Target, a putative pre-16S rRNA nuclease from the Parcubacteria group: MEDSSIKTYLGIDWGGKRIGLAIGDSSTKIASPYKTVGDINDVLSEIEYEEIDVVVIGKPLKMADVYSDLDKDYIAFVRELEERVDVPIKKIDERLSSKHADSLPGDKKTKANRDEIAAMLILQDFFDGAETDEPLF

Starting nanobody, numbered sequentially along the chain: QVQLVESGGGLVQAGGSLRLSCAASGSISGFYYMGWYRQAPGKQRELVATIFSDGSTDYADSVKGRFTISRDNAKNTVYLQMNSLKPEDTAVYYCRHIQILNNQIGSYWGQGTQVTVSS

A model of the two together, with the target as the first chain:
């Protein structure tokens, strides 16, 4: 194997005012809850500090036939993220991670740990179902 | 360690039905969900159906109304009832088990079972 470099991944569950973060790497492909932050500047700081190689962000369910303010805010967030980071940004369907919040472990009343667990599920879904850069043959 | 064993795949004509089974064994703790993914030749793996610890379910749009997932909690086994099968359902079907305990995630996959739908 010529390419054995380990890549570090940041999973993002965007919730408007609260942004859940998870972290993992290509060697284990296991996501862990990381941190909850308040805005994109905090996210950018974590990307730099942790030397993130790839960003994975959840994409909300496509149920709106009508333009909504949350859809606009999500689109603006992703657009700004794409403009300000120089690493790949992968989008993954949030169908499994955020839609079933009542199934999430932990204390739903505290909110902060739940956001990080949601981000962990987003990142884990990416690891388990996404294309791999690793050669197989 | 959790081991998953799929069964029930095979060859079926379009419009037919198959029932897939996935039995989980081993150290099952903090069960969160089990589900089915599929991968056709030359395509990326895609989610088909999941069932969560609270019994709620979710489906890919392409299979809604045709596929039903269920779970027998006593046997730690999930089933995928596939009706009105189409040639585009042809794929290897993989079972997945997710458990979360103390903020640690465990993600396990079966070896896959082939489903082939002829027209």
């Amino acid at each position: 194997m010529e390419d054995s470099s380990i890549k570090t991944y940041l999973g993002i569950d965007w919730g408007g005012k609260r942004i859940g973060l998870a972290i993992g790497d290509s060697s284990t492909k296991i996501a862990s809850p990381y941190k909850t932050v308040g805005d994109i500047n905090d996210v950018l700081s974590e990307i730099e500090y942790e030397e993130i190689d790839v960003v994975v962000i959840g994409k909300p369910l496509k149920m709106a036939d009508v333009y909504s303010d949350l859809d606009k805010d999500y689109i603006a967030f992703v657009r700004e993220l794409e403009e300000r980071v120089d690493v790949p940004i992968k989008k993954i369907d949030e169908r499994l991670s955020s839609k079933h919040a009542d199934s999430l472990p932990g204390d739903k009343k505290t909110k902060a740990n739940r956001d990080e667990i949601a981000a962990m599920l987003i990142l884990q879904d990416f690891f388990d179902g996404a294309e791999t850069d690793e050669p197989l043959f | 360690q959790v081991q998953l064993v799929e069964s029930g795949g095979g060859l079926v004509q379009a419009g037919g039905s198959l029932r897939l089974s996935c039995a989980a064994s081993g150290s099952i703790s903090g069960f969160y969900y089990m589900g089915w993914y599929r991968q056709a030749p030359g395509k990326q793996r895609e989610l088909v159906a999941t069932i969560f610890s609270d019994g709620s379910t979710d489906y890919a749009d392409s299979v809604k109304g045709r596929f039903t997932i269920s779970r027998d909690n006593a046997k730690n086994t999930v089933y995928l009832q596939m009706n009105s099968l189409k040639p585009e359902d042809t794929a290897v079907y993989y079972c997945r088990h997710i458990q979360i305990l103390n903020n640690q995630i465990g993600s396990y996959w079966g070896q896959g079972t082939q489903v082939t739908v002829s027209s």

All structures and binding outcomes described here were computed, and none was measured.

## Variant 1: F52→G + R96→A

F52→G + R96→A was predicted to bind much more weakly than the starting design. In the nanobody, F52 of CDR2 had rested against target H100, and R96 of CDR3 had formed salt bridges with target D125 and D128. The variant could not be placed reliably on the target. Removing an aromatic ring and a complementary charge could each have been costly, but their effects were not separated.

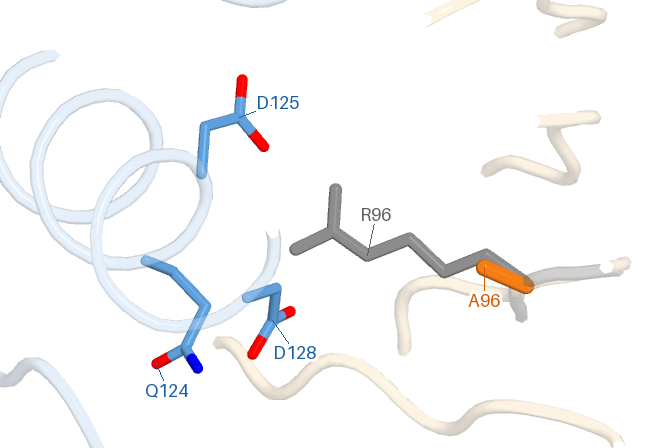
R96→A near target Q124, D125 and D128, with the variant superposed on the earlier pose (old side chain gray, new side chain orange, target residues blue). Throughout, dashed lines are the polar contacts of just the one model drawn; the text counts only contacts that most of the models share.

## Variant 2: Y32→L

Y32→L, in CDR1, was predicted to be strongly deleterious. The tyrosine had packed against target S103, L104 and L121, whereas the leucine variant had no dependable binding pose. Leucine is hydrophobic but shorter and lacks both ring and hydroxyl, which suggested that hydrophobicity alone was insufficient here.

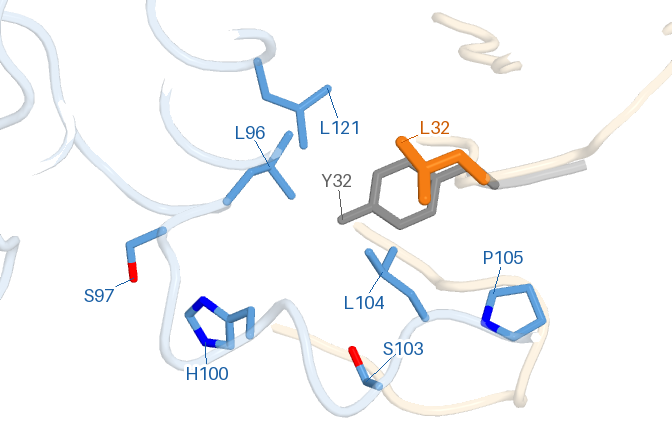
Y32→L with target H100, S103, L104 and L121.

## Variant 3: Y32→K

With Y32→K, the nanobody was predicted to bind far more weakly. No trustworthy complex emerged. Lysine has length but no flat packing face, and its charge was probably a poor match for target L104 and L121.

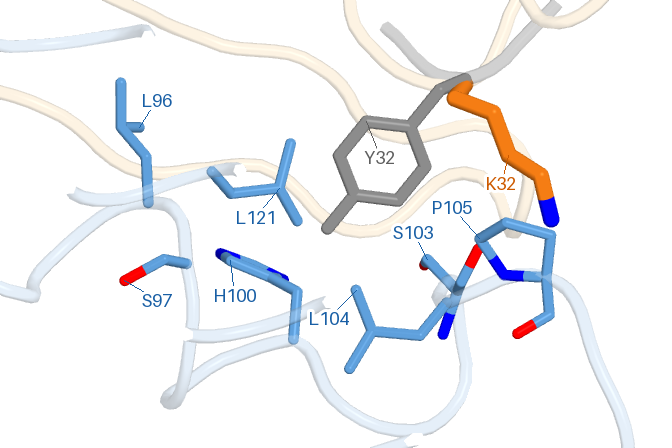
Y32→K superposed on the earlier pose, near target S103, L104 and L121.

## Variant 4: S53→D

The CDR2 substitution S53→D was predicted to be highly deleterious. The serine had only grazed target S103, yet the aspartate left the binding mode uncertain. So slight a contact did not explain the result, although the cost of desolvating a new negative charge was one possibility.

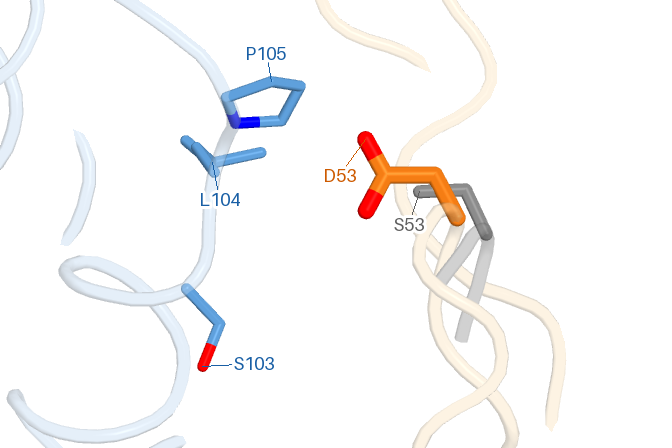
S53→D beside target S103, L104 and P105.

## Variant 5: F52→M + S107→Y

Combining F52→M + S107→Y gave a variant predicted to bind much more weakly. Nanobody F52 had packed against target H100, and S107 in CDR3 had hydrogen-bonded to target D128. The variant's orientation was unresolved. Either a flexible chain in place of the ring or a bulky ring in place of the serine might have disturbed the fit.

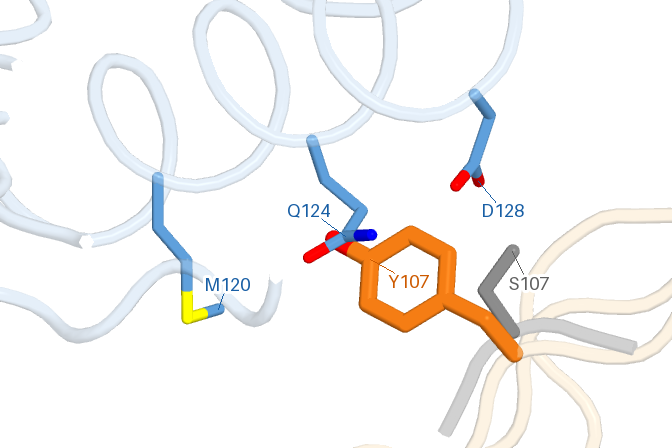
S107→Y superposed on the earlier pose, near target M120, Q124 and D128.

## Variant 6: F52→Y + S107→D

F52→Y + S107→D was predicted to be strongly deleterious. It again yielded no reliable complex. Tyrosine preserved the ring that had faced target H100, but aspartate replaced the hydrogen-bond donor to target D128 with a like charge. Repulsion was a plausible cause, though neither substitution was tested alone.

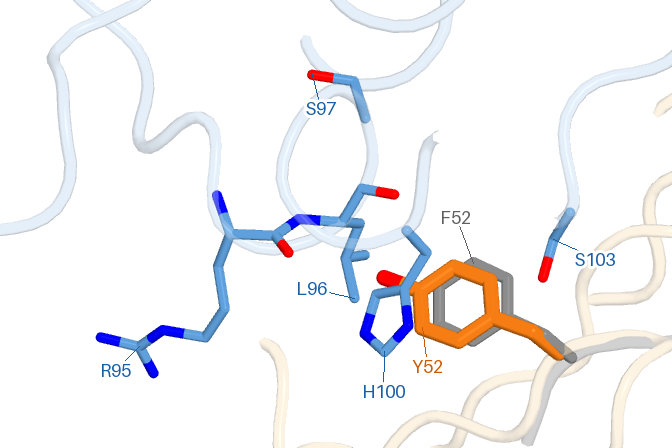
F52→Y superposed on the earlier pose, near target L96, S97 and H100.

## Variant 7: S107→R

On its own, S107→R was predicted to weaken binding greatly. Arginine could in principle have paired with target D128, the serine's partner, but the variant found no convincing pose. The contacts left this unexplained, though a long side chain may have been unable to reproduce the serine's short-range hydrogen bond.

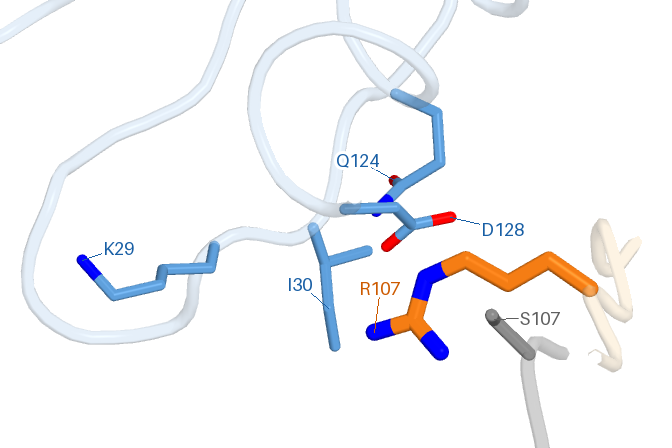
S107→R with target K29, I30, Q124 and D128.

## Variant 8: T50→V + R96→N

The T50→V + R96→N variant was predicted to bind far more weakly. Nanobody T50, in CDR2, had lain against target L96, and no dependable arrangement was obtained after the change. Valine closely resembles threonine in shape, whereas asparagine cannot form the arginine's salt bridges to target D125 and D128. The lost charge was therefore the likelier cause, but it was not isolated, and the starting sequence remained the working design.

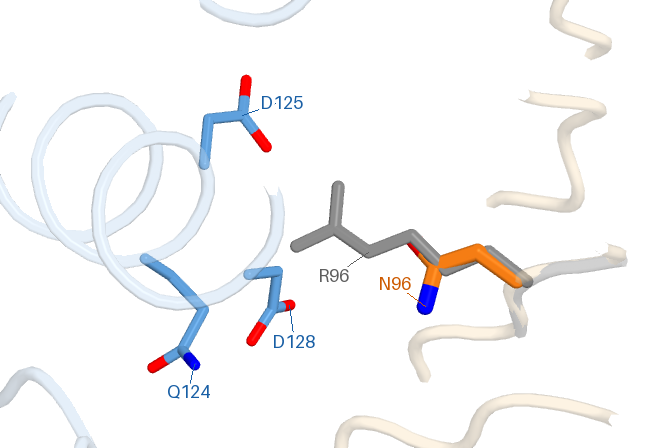
R96→N superposed on the earlier pose, near target Q124, D125 and D128.

## Variant 9: S56→M

S56→M, in CDR2, was predicted to bind much more tightly. The serine's hydrogen bond to target H100 gave way to methionine packing against the same residue. Elsewhere, nanobody Y32 gained contact with target A101, and nanobody N103 with target A112. Covering the histidine with a flexible, nonpolar chain was apparently worth more than the hydrogen bond. This variant became the working design.

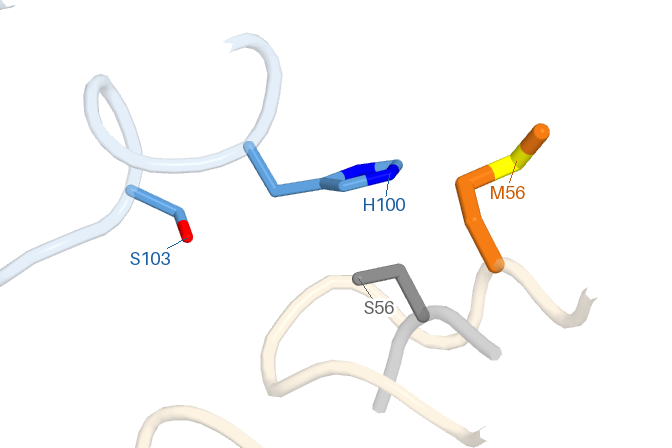
S56→M beside target H100 and S103.

## Variant 10: Y32→L

Introduced into the M56 background, Y32→L was predicted to be strongly deleterious. In the working design, the tyrosine hydrogen-bonded to the backbone of target S97 and packed against target H100, A101, L104 and L121. Leucine kept only L121 and picked up target P105. Nanobody M56, I100 and N103 also lost their contacts with target H100, L104 and A112, respectively, suggesting that the tyrosine helped seat the other loops.

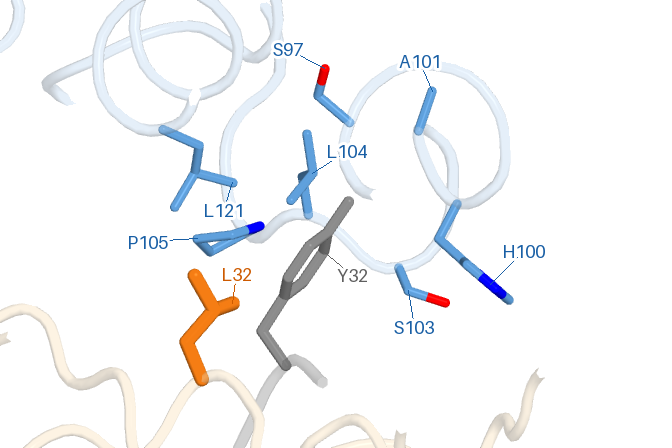
Y32→L with target S97, H100, A101, L104, P105 and L121.

## Variant 11: I100→Y + S107→T

Together, I100→Y + S107→T in CDR3 were predicted to bind much more weakly than the working design. Nanobody I100 had packed against target L104 and M120, while S107 had touched target Q124 and hydrogen-bonded to D128. The variant had no well-defined pose. Both substitutions added bulk, so crowding at either site was possible, even though threonine retained a hydroxyl.

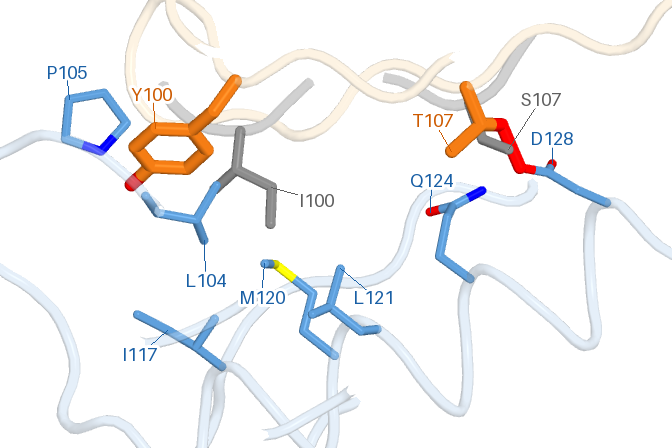
I100→Y + S107→T with target L104, M120, Q124 and D128.

## Variant 12: Y32→F

Y32→F was predicted to bind more weakly. Phenylalanine still packed against target H100, L104 and L121, but lost the A101 contact and the hydrogen bond to the S97 backbone. Since only the hydroxyl was removed, that group appeared to contribute. The penalty was milder than with leucine, consistent with a separate contribution from the ring.

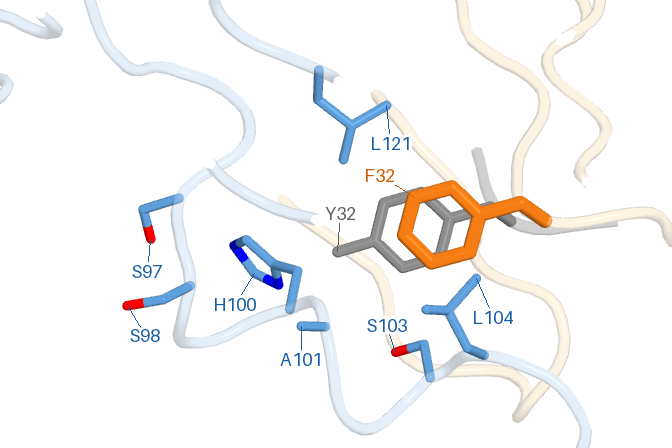
Y32→F with target S97, H100, A101, L104 and L121.

## Variant 13: N103→F

N103→F, in CDR3, was predicted to be deleterious. The asparagine had packed against target P33 and A112 and hydrogen-bonded to the backbone of target T110 and A112. Phenylalanine kept P33 and reached target N113 and I117, but could not form those bonds. Nanobody Y32 traded target A101 for S103, Y37 met target A130, and D54 gained a hydrogen bond to target S103. These additions apparently did not make up for the polar grip on the target loop.

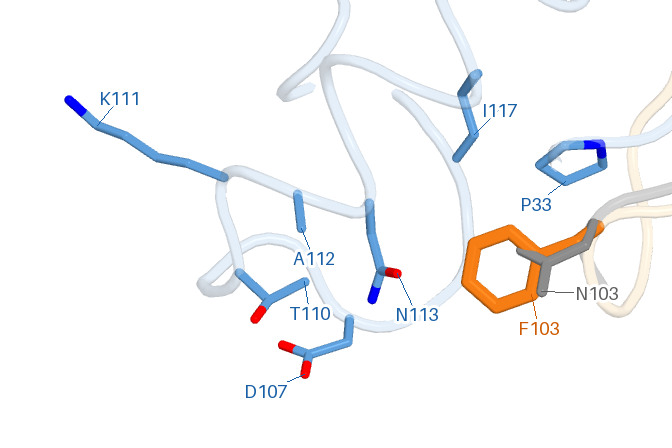
N103→F with target P33, T110, A112, N113 and I117.

## Variant 14: Y33→L + S53→N

The pair Y33→L + S53→N was predicted to be beneficial. In CDR1, leucine preserved the tyrosine's packing against target L96, while in CDR2 asparagine turned a marginal contact with target S103 into a hydrogen bond. Nanobody Y32 added a hydrogen bond to the target H100 backbone, and F52 and I100 gained packing against target S97 and I117, respectively.

The contrast with S53→D suggested that a neutral amide suited this site better than a carboxylate, although the gain could not be assigned to either substitution. Both were carried forward, with M56, in the working design.

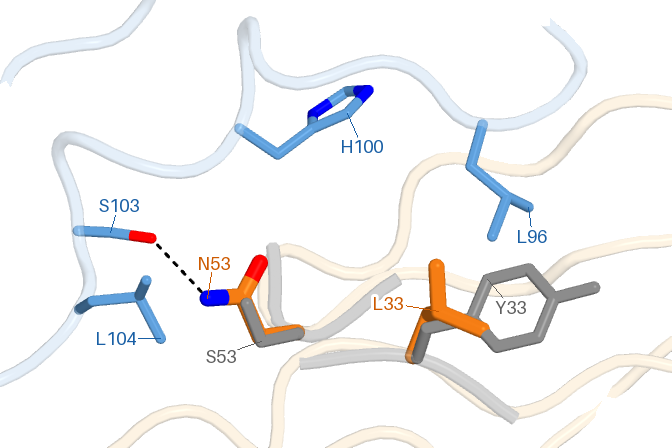
Y33→L + S53→N with target L96, H100, S103 and L104.

## Variant 15: Y32→G

With Y32→G, binding was predicted to be far weaker. The tyrosine had hydrogen-bonded to the backbone of target S97, H100 and A101 and packed against H100, A101 and L104, whereas glycine only brushed target P105. The nanobody shifted, its F52 moving from target S97 to L96 and S103. Its N53 and D54 lost their hydrogen bonds to target S103 and H100, respectively. The tyrosine thus seemed to hold CDR2 in register as well.

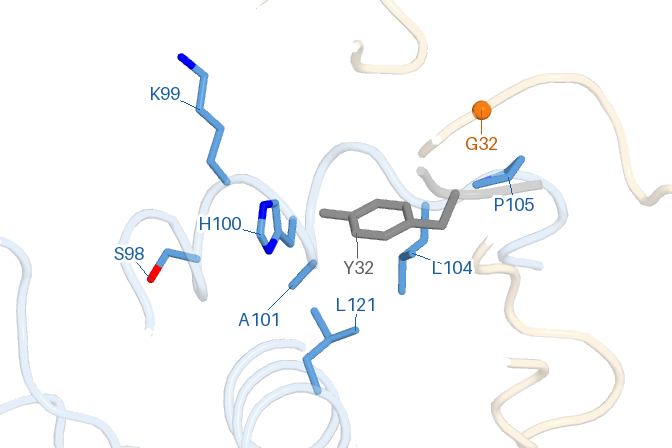
Y32→G with target H100, A101, L104 and P105.

## Variant 16: Y32→F + L101→Y

Y32→F + L101→Y was predicted to be strongly deleterious. Of the tyrosine's contacts, phenylalanine retained only packing against target L104. Nanobody L101, in CDR3, had lightly touched target P105, and its replacement made no consistent contact. Nanobody F52, N103 and W109 also parted from target S97, K111 and A130, respectively. The missing hydroxyl probably contributed, as in variant 12, but the share due to L101→Y was unknown.

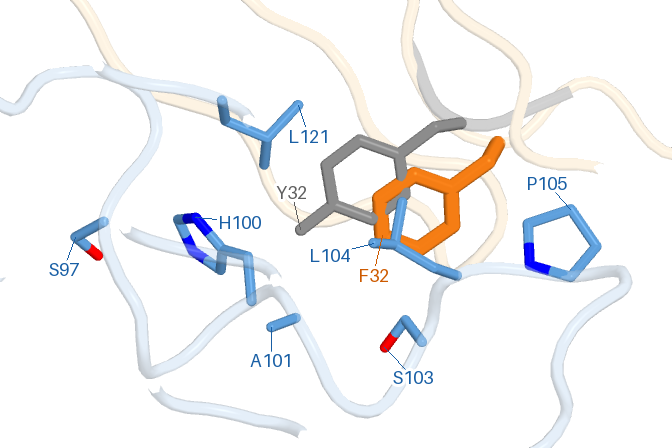
Y32→F with target S97, H100, A101 and L104.

## Final design

The best design overall was variant 14, which carried Y33→L + S53→N + S56→M. It had a confidently modelled interface and was predicted to bind much more tightly than the starting nanobody.

Final sequence: QVQLVESGGGLVQAGGSLRLSCAASGSISGFYLMGWYRQAPGKQRELVATIFNDGMTDYADSVKGRFTISRDNAKNTVYLQMNSLKPEDTAVYYCRHIQILNNQIGSYWGQGTQVTVSS

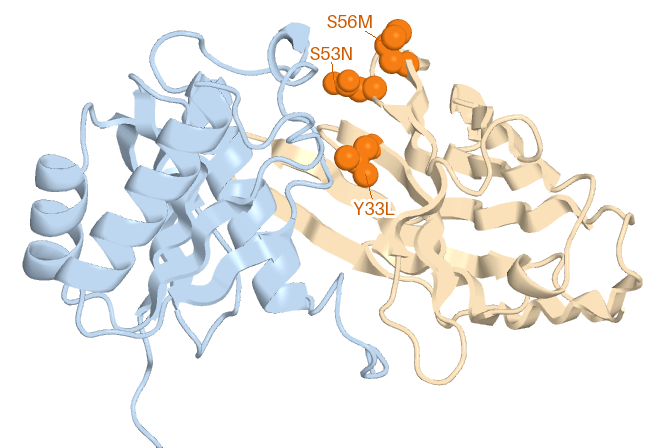
The whole final complex, with the target pale blue, the nanobody pale orange and the side chains that differ from the start as orange spheres.

## What the predictions favored

The predictions most clearly favored tyrosine at nanobody position 32, with its ring against target H100, A101 and L104 and hydrogen bonds to the nearby backbone. Leucine, lysine, glycine and even phenylalanine were all disfavored. Around target H100, they favored nonpolar packing from M56, alongside F52, which was never changed alone. L33 against target L96 and a neutral N53 bonded to target S103 were supported as a pair.

In CDR3, the favored design had a small hydroxyl at position 107 for target D128 and an amide at 103 for the backbone of target T110 and A112. It also kept a positive R96 against target D125 and D128, and an aliphatic I100 against target L104, I117 and M120, although both were varied only in combination. Further contacts, including nanobody I105 with target M120 and Q124 and framework W109 with target D128, A130 and L136, went untested.

The single substitutions argued against aspartate at nanobody position 53, phenylalanine at 103, arginine at 107 and, above all, losing either the ring or the hydroxyl of Y32.